Engineer: The target is a putative Se/S carrier protein-like domain-containing protein: MRSETFCLIAADSTHQIMKLEKLILENNIKVRIIPVPKEVTANCGLSIKFDVSDLKKIKSLIQNDNKKDDFDFCLYNVEKSRLKKQITKI

The starting antibody Fv, numbered sequentially along each chain, is: VH: QVQLVQSGAEVKKPGSSVKVSCKASGYTFTNHDIHWVRQAPGQGLEWIGVIYTQYGLAAYNQKFKGRATITADKSTSTAYMELSSLRSEDTAVYYCARANYTDDDPDDYFDVWGQGTLVTVSS VL: QIQLTQSPSSLSASVGDRVTITCSASSSIGYIYWYQQKPGKAPKAWIYKTSNLDSGVPSRFSGSGSGTDYTLTISSLQPEDFATYYCQQSHTSPITFGGGTKVEIK

Here is the predicted structure of the unmutated complex.
């Protein structure tokens, strides 16, 4: 496949990313952990890759979980093609 | 009064494209997502995809990915669905539908539908 | 993707009959949504979140179910109820509809 579009969830805490991944998987949504792109942060870290069709459900899960932990997750749309990569904050 | 008004019927040749419009009125356009659903003659309902109007992002039924393009123009409160490489099997009534969007319930429920747009694909 | 199987695909009934339409999901879902469609018209929102009647829907309609098995019931069929009914899920993308149940006058 020569071009790809997907979404990412990033946070400063690897622990929070792994905790959120578990919650998402428990709600039967397919996601993958990938390294956070350098365009998002200069720091090494983890992010959650997901399909845009799950955006509404994932935002709902984040909102319910974040009220308890008061932690910020940032969401991004990623467009990759042969010649370029574009990351846009949601 | 909440209303979705679609563009008129179209007759297309195989291999061409069609773009159907859906103008929303009576509510704040970015508060509700717009979905596209089609119905072939005498058949059931088939979901094409959605535009998340707040974010300007679209998601598609995999069956239509690569052929369907769903967009929105916030300034005119209008959603669009374009289907390319048309085949006779694409002959259907195309509906736009508004999702009832709440933070507590992520499930989509289509509370308002457009009147439908007949697209006929014939040689 | 979640397949919704409606049964029956069509039925003939008389005014006053009790009618039950079923919708079976291929895996567990949280809620089902129902639409009524008359010939030449767009579908209309009918029942949401399994059991809640949309505005203007007569009380002779009811919905129930959980998990994989859901029903729409008309307690006493009226002439205006002759239509096709579709179930719909959005628990898992893509959104899918049942094949429809056509209710006809006998």
């Amino acid at each position: 496949m020569r071009s790809e579009t997907f979404c990412l969830i990033a946070a400063d805490s690897t622990h929070q990313i792994m905790k959120l991944e578990k919650l998402i998987l428990e709600n039967n949504i397919k996601v993958r952990i990938i390294p956070v792109p350098k365009e998002v942060t200069a720091n090494c870290g983890l992010s959650i890759k997901f399909d845009v069709s799950d955006l509404k459900k994932i935002k709902s899960l984040i909102q319910n979980d974040n009220k308890k932990d008061d932690f910020d997750f940032c969401l991004y749309n990623v467009e990759k093609s042969r010649l370029k990569k574009q990351i846009t904050k949601i | 009064q909440v209303q979705l008004v679609q563009s008129g019927a179209e007759v297309k040749k195989p291999g061409s494209s069609v773009k159907v419009s859906c103008k929303a009125s009576g509510y704040t356009f970015t508060n509700h997502d717009i979905h596209w659903v089609r119905q072939a003659p005498g058949q059931g309902l088939e979901w094409i995809g959605v535009i998340y109007t707040q974010y300007g992002l679209a998601a598609y039924n995999q069956k239509f990915k690569g052929r369907a393009t769903i967009t929105a123009d916030k300034s005119t409160s209008t959603a669009y669905m374009e289907l390319s490489s048309l085949r006779s099997e694409d002959t259907a009534v195309y509906y736009c539908a508004r999702a009832n969007y709440t933070d507590d319930d992520p499930d989509d429920y289509f509370d308002v539908w457009g009147q439908g747009t007949l697209v006929t694909v014939s040689s | 993707q979640i397949q919704l199987t409606q049964s029956p695909s069509s039925l003939s009934a008389s005014v006053g009959d009790r009618v039950t339409i079923t919708c079976s999901a291929s895996s567990s879902i949280g809620y089902i949504y129902w639409y009524q469609q008359k010939p030449g018209k767009a579908p209309k929102a009918w029942i949401y979140k399994t059991s809640n009647l949309d505005s203007g829907v007569p009380s002779r309609f009811s919905g129930s179910g959980s998990g994989t098995d859901y029903t729409l019931t008309i307690s006493s069929l009226q002439p205006e109820d002759f239509a096709t009914y579709y179930c719909q899920q959005s628990h898992t993308s893509p959104i899918t509809f049942g094949g429809g149940t056509k209710v006809e006058i006998k």

Where does it sit?

Analyst: Every structure and binding effect here is computed, not measured. The antibody covers a mostly helical site. Heavy-chain Tyr52, Tyr55, Leu57 and Ala59, in CDR-H2, gather around target Val52, Leu55 and Ile90. In CDR-H3, heavy-chain Asp107 and Asp108 form salt bridges with target Lys57 and Lys56, respectively.

Engineer: Should I prioritize aspartate in place of heavy-chain Asn100, with glutamine in place of light-chain His91?

Analyst: No, predicted binding falls sharply. The asparagine has no steady contact, and the histidine only grazes target Lys57. The mutant cannot be placed reliably, and those sparse contacts don't explain why.

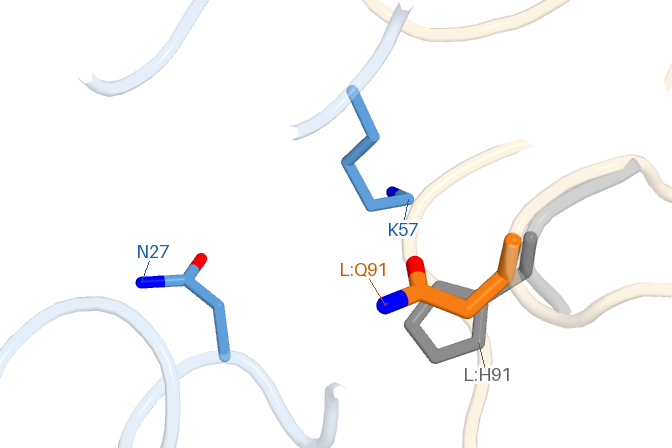
Glutamine in place of light-chain His91, with target Asn27 and Lys57; old side chains are gray, new ones orange and target residues blue. Each close-up shows one of several predicted models, with close polar atoms joined by dashes; the text follows the consensus of the predictions, so the two can differ.

Engineer: Is phenylalanine in place of both heavy-chain Tyr55 and Tyr101 worse than the baseline?

Analyst: Yes, modelled binding is worse, with no dependable pose. Heavy-chain Tyr55 hydrogen-bonds to target Lys59, while heavy-chain Tyr101 rests against target Lys56. Phenylalanine keeps the rings without their hydroxyls, so either hydroxyl may matter.

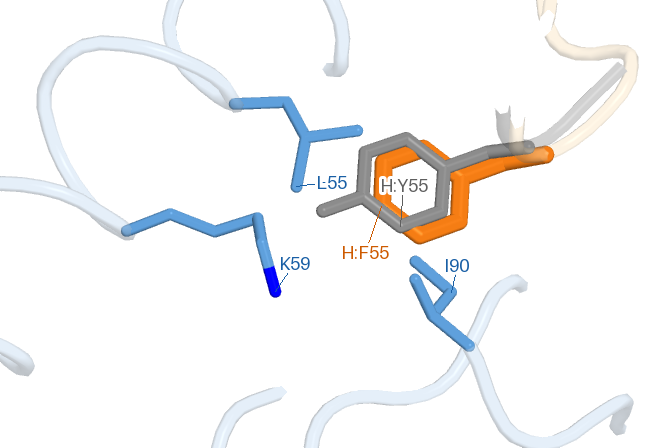
Phenylalanine in place of heavy-chain Tyr55, with target Leu55, Lys59 and Ile90.

Engineer: Do leucine in place of heavy-chain Asp103 and tryptophan in place of light-chain Ser90 weaken or strengthen the grip?

Analyst: They greatly weaken the predicted grip and leave the pose uncertain. The aspartate brushes target Ser60 and Gln63, and the serine makes a backbone hydrogen bond to target Lys57. Tryptophan's bulk may disrupt that bond.

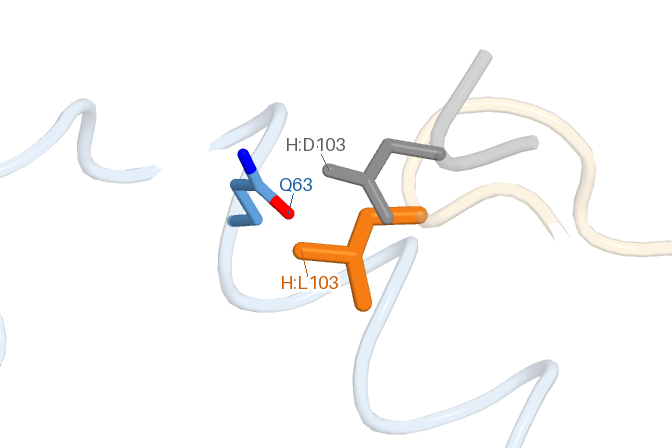
Leucine in place of heavy-chain Asp103, with target Gln63.

Engineer: Is glutamate in place of heavy-chain Asp33, with tryptophan in place of heavy-chain Pro106, worth prioritizing?

Analyst: No, expected binding drops steeply. The aspartate skims target Lys56, and the proline lies against target Lys57. Exchanging a compact, rigid residue for tryptophan could crowd the helix, though no reliable pose confirms it.

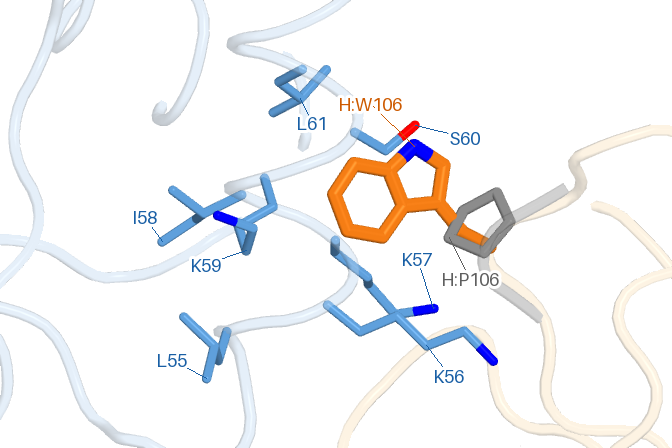
Tryptophan in place of heavy-chain Pro106, overlaid on the baseline pose, with target Leu55 through Leu61.

Engineer: Take alanine, lysine and threonine in place of heavy-chain Tyr101, Asp104 and Asp107, plus glutamine in place of light-chain His91. Is that worse than the baseline?

Analyst: No, it is predicted to bind better and becomes the baseline. Where the aspartate lacked steady contact, the lysine meets target Gln63 and makes a backbone hydrogen bond to target Ser60. The glutamine adds another to target Lys57. Both original salt bridges disappear, as does the heavy-chain Tyr55 hydrogen bond, and the alanine hardly reaches target Lys56, which now pairs with heavy-chain Asp33. No single mutation can take the credit.

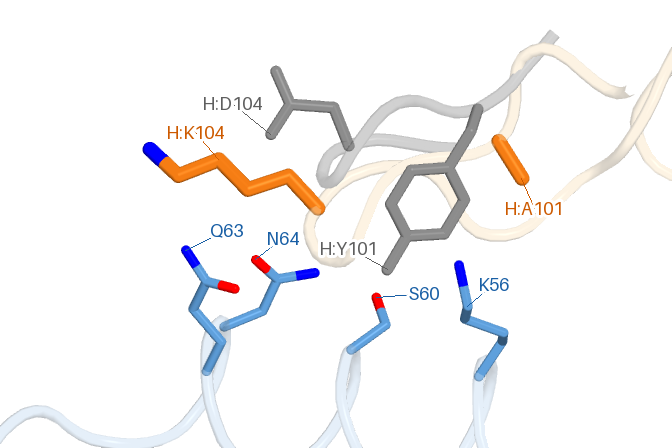
Lysine and alanine in place of heavy-chain Asp104 and Tyr101, with target Lys56, Ser60, Gln63 and Asn64.

Engineer: How does the grip respond to aspartate in place of heavy-chain Ala101 and Lys104, threonine in place of heavy-chain Asp105, and histidine in place of light-chain Gln91?

Analyst: It weakens in the model. Heavy-chain Asp101 gains a salt bridge to target Lys56, but the replaced lysine's contacts vanish, along with the bond from heavy-chain Asp103 to target Ser60. Those losses may outweigh the bridge.

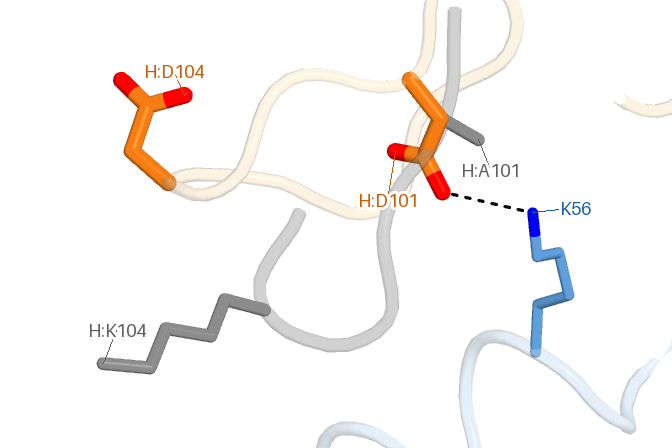
Aspartate in place of heavy-chain Lys104 and Ala101, with target Lys56 and the old binder overlaid on the new pose.

Engineer: Should I favor alanine and isoleucine in place of heavy-chain Tyr55 and Leu57?

Analyst: No, computed binding is far poorer, without a trustworthy pose. Both original residues press on target Ile90 and its surroundings. Removing a ring and shifting a branch probably spoils that hydrophobic fit.

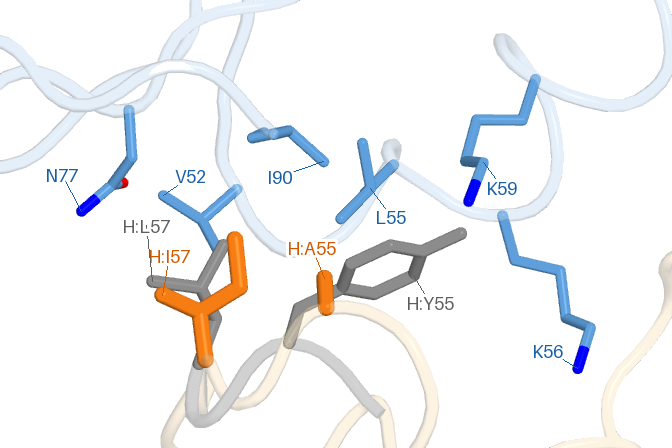
Alanine and isoleucine in place of heavy-chain Tyr55 and Leu57, with target Val52, Leu55, Lys59, Asn77 and Ile90.

Engineer: Are aspartate and valine in place of heavy-chain Asn100 and Asp103 worse than the baseline?

Analyst: No, predicted binding improves, and both carry forward. The valine keeps its predecessor's contact with target Lys59 and backbone bond to target Ser60, adding packing against that serine. Heavy-chain Asp100 and Thr107 gain backbone bonds to target Lys56, and heavy-chain Asp108 regains its bridge, though some neighboring contacts go. Heavy-chain Asp100 also appears in the first mutant, so its company seems to matter.

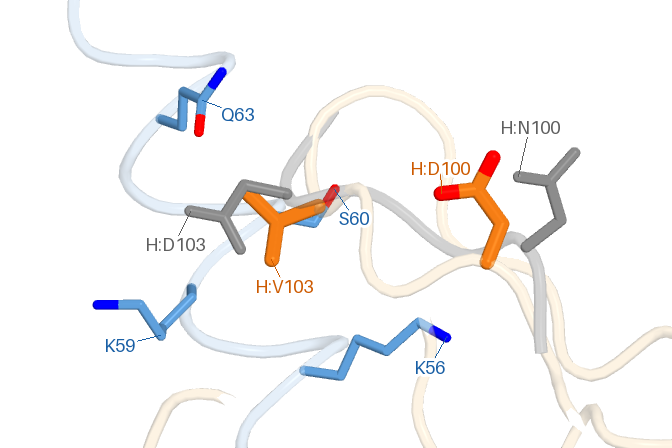
Aspartate and valine in place of heavy-chain Asn100 and Asp103, with target Lys56, Lys59, Ser60 and Gln63.

Engineer: Do serine and valine in place of heavy-chain Tyr52 and Thr107 loosen or tighten the grip?

Analyst: They loosen the modelled grip severely, leaving no convincing pose. The tyrosine covers target Val52 and Leu55 and hydrogen-bonds to the target Ser53 backbone. Serine is probably too short for that, while valine may disturb the threonine's backbone bond to target Lys56.

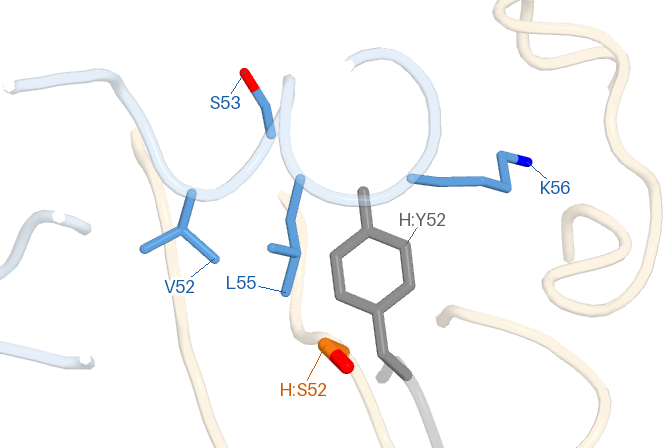
Serine in place of heavy-chain Tyr52, with target Val52, Ser53, Leu55 and Lys56.

Engineer: Do histidine and serine in place of heavy-chain Tyr52 and Ala59 deserve priority?

Analyst: No, predicted binding plunges and the placement is uncertain. Both original side chains touch target Val52, whose nonpolar surface plausibly suits these more polar replacements less well.

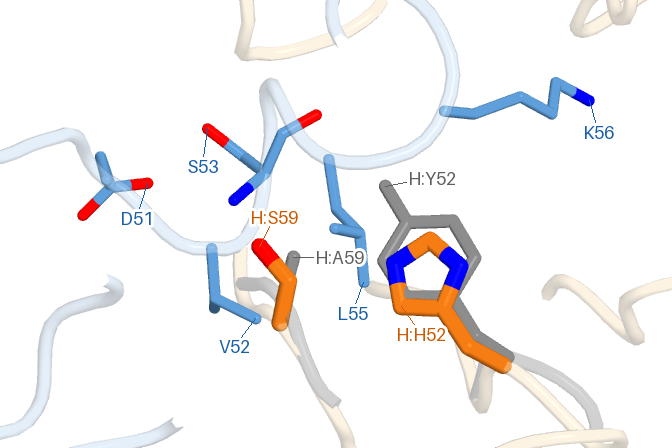
Histidine and serine in place of heavy-chain Tyr52 and Ala59, with target Asp51, Val52, Ser53, Leu55 and Lys56.

Engineer: Is isoleucine in place of heavy-chain Asp108, with tyrosine in place of light-chain Ser93, worse than the baseline?

Analyst: Yes, far worse by prediction, with no settled pose. Isoleucine cannot keep the salt bridge to target Lys56, and tyrosine adds bulk where serine just grazes target Ser53. Either could be responsible.

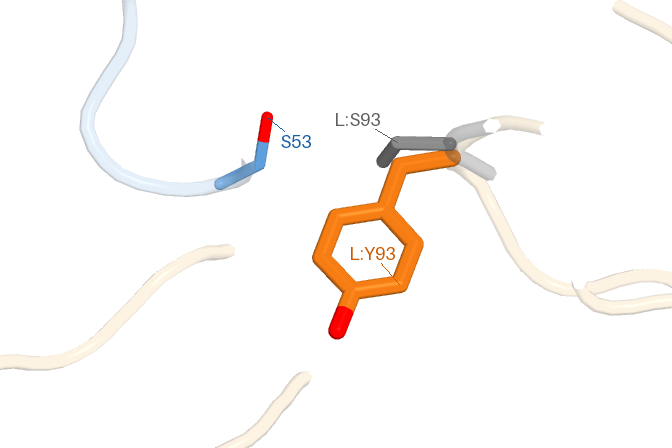
Tyrosine in place of light-chain Ser93, with target Ser53.

Engineer: What do aspartate and glycine in place of heavy-chain Leu57 and Asp100 do to the grip?

Analyst: It is expected to be much weaker, and the pose is unresolved. The leucine nestles against target Val52, Asn77 and Ile90, where burying a charge is probably costly. Glycine may also slacken the backbone that bonds to target Lys56.

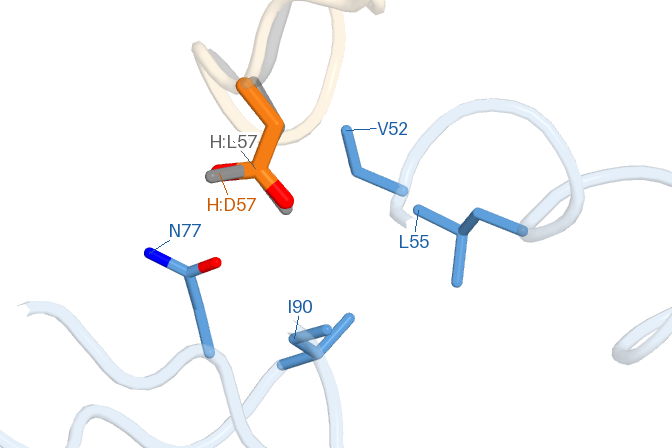
Aspartate in place of heavy-chain Leu57, overlaid on the baseline pose, with target Val52, Leu55, Asn77 and Ile90.

Engineer: Should I prioritize serine and aspartate in place of heavy-chain Thr102 and Pro106?

Analyst: No, computed binding falls. Serine, like threonine, hardly touches the target. Proline contacts target Lys56 and Ser60, whereas aspartate keeps only the latter, and heavy-chain Asp33 loses its salt bridge. Proline's rigidity may help shape the loop.

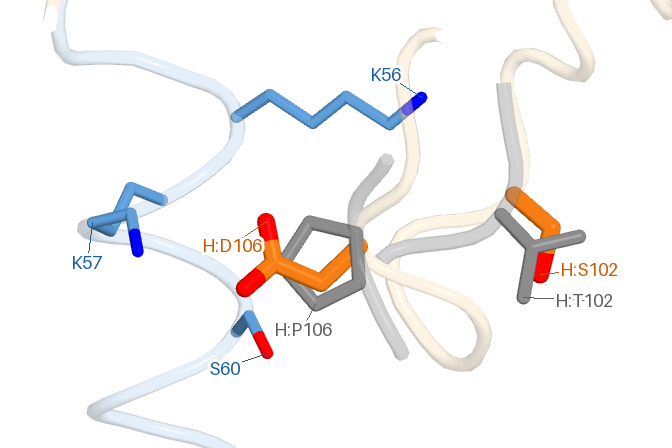
Serine and aspartate in place of heavy-chain Thr102 and Pro106, with target Lys56, Lys57 and Ser60.

Engineer: Are asparagine and aspartate in place of heavy-chain Thr102 and Thr107 worse than the baseline?

Analyst: No, predicted binding is better, making this the baseline. The restored aspartate keeps the backbone bond to target Lys56 and adds a salt bridge to target Lys57. The asparagine makes only glancing contact. Heavy-chain Val103 now reaches target Gln63, although heavy-chain Asp33 loses its bridge. The new charge pair plausibly contributes.

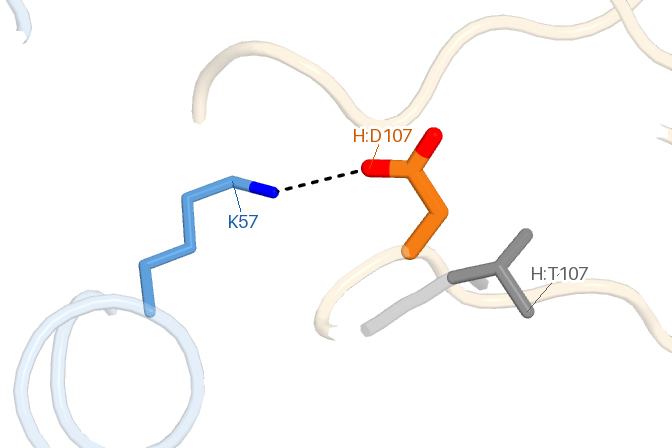
Aspartate in place of heavy-chain Thr107, with target Lys57.

Engineer: Do glutamine and glutamate in place of heavy-chain Leu57 and Val103 weaken or strengthen the grip?

Analyst: They weaken it greatly in the model, which finds no reliable pose. The leucine covers target Val52 and Ile90; the valine fits among target Lys56, Lys59, Ser60 and Gln63. Longer polar side chains may fit these surfaces poorly, despite the nearby positive charges.

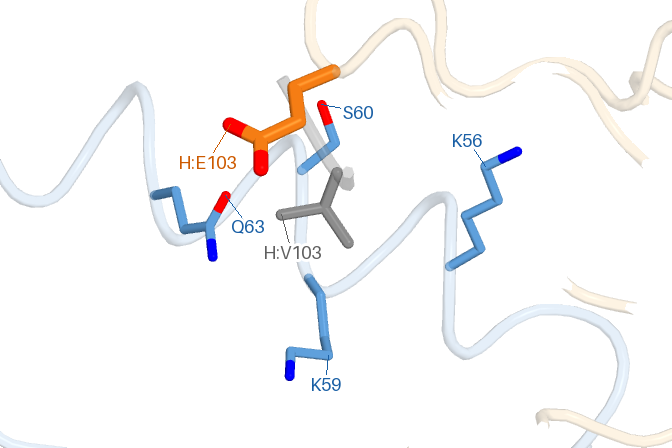
Glutamate in place of heavy-chain Val103, with target Lys56, Lys59, Ser60 and Gln63.

Engineer: Is leucine in place of heavy-chain Ala58, with lysine in place of light-chain Gly30, one to prioritize?

Analyst: No, expected binding declines. Neither position makes substantial contact before or after, so the effect may be indirect. Heavy-chain Tyr52, Ala59 and Val103 lose packing against target Leu55, Val52 and Gln63, respectively, despite gains around target Lys56.

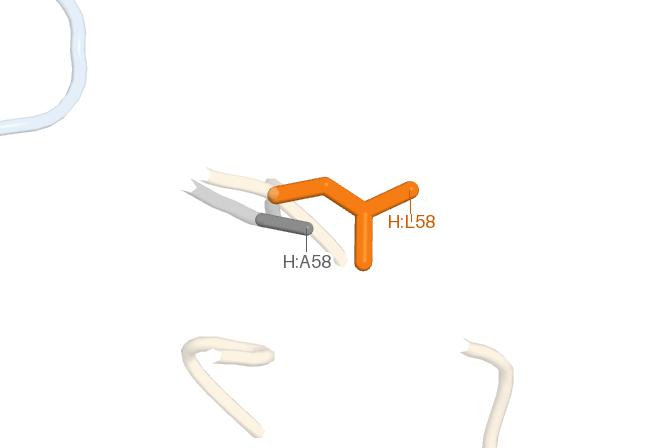
Leucine in place of heavy-chain Ala58, with no target residue close enough to draw.

Engineer: Are tyrosine and asparagine in place of heavy-chain Val103 and Asp107 worse than the baseline?

Analyst: Yes, predicted binding is worse. Their backbone bonds survive, but tyrosine loses valine's packing against target Ser60 and Gln63, and neutral asparagine gives up the bridge to target Lys57. Either loss could matter.

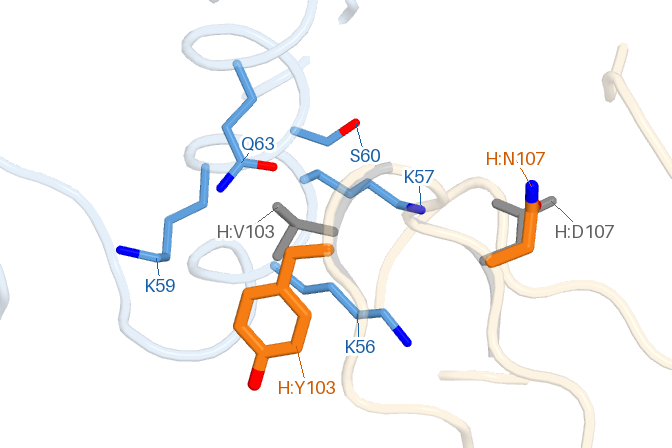
Tyrosine and asparagine in place of heavy-chain Val103 and Asp107, with target Lys56, Lys57, Lys59, Ser60 and Gln63.

Engineer: Which design comes out best?

Analyst: This one: VH: QVQLVQSGAEVKKPGSSVKVSCKASGYTFTNHDIHWVRQAPGQGLEWIGVIYTQYGLAAYNQKFKGRATITADKSTSTAYMELSSLRSEDTAVYYCARADANVKDPDDYFDVWGQGTLVTVSS VL: QIQLTQSPSSLSASVGDRVTITCSASSSIGYIYWYQQKPGKAPKAWIYKTSNLDSGVPSRFSGSGSGTDYTLTISSLQPEDFATYYCQQSQTSPITFGGGTKVEIK

It differs from the start by carrying heavy-chain Asp100, Ala101, Asn102, Val103 and Lys104, plus light-chain Gln91. Its predicted binding is far better, with moderate confidence in the interface.

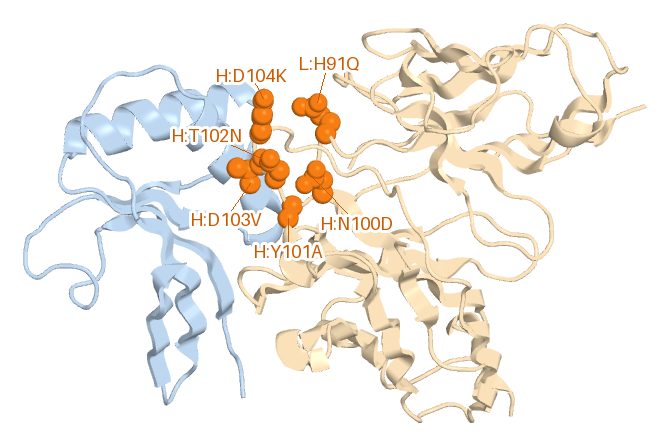
The final complex, with the target pale blue, the binder pale orange and side chains that differ from the start as orange spheres.

Engineer: What does this target want from a binder?

Analyst: The predictions favor aromatic and nonpolar cover around target Val52, Leu55 and Ile90, supplied by heavy-chain Tyr52, Tyr55, Leu57 and Ala59. Along the helix, they favor compact heavy-chain Val103 and Pro106, backbone hydrogen bonds from heavy-chain Asp100 and light-chain Ser90, and acidic heavy-chain Asp107 and Asp108 facing target Lys57 and Lys56.

They argue against shrinking the CDR-H2 contacts or making them more polar, putting large rings at the compact positions, and adding acids simply because lysines are near. Every mutant combines mutations, so each positional preference remains an inference.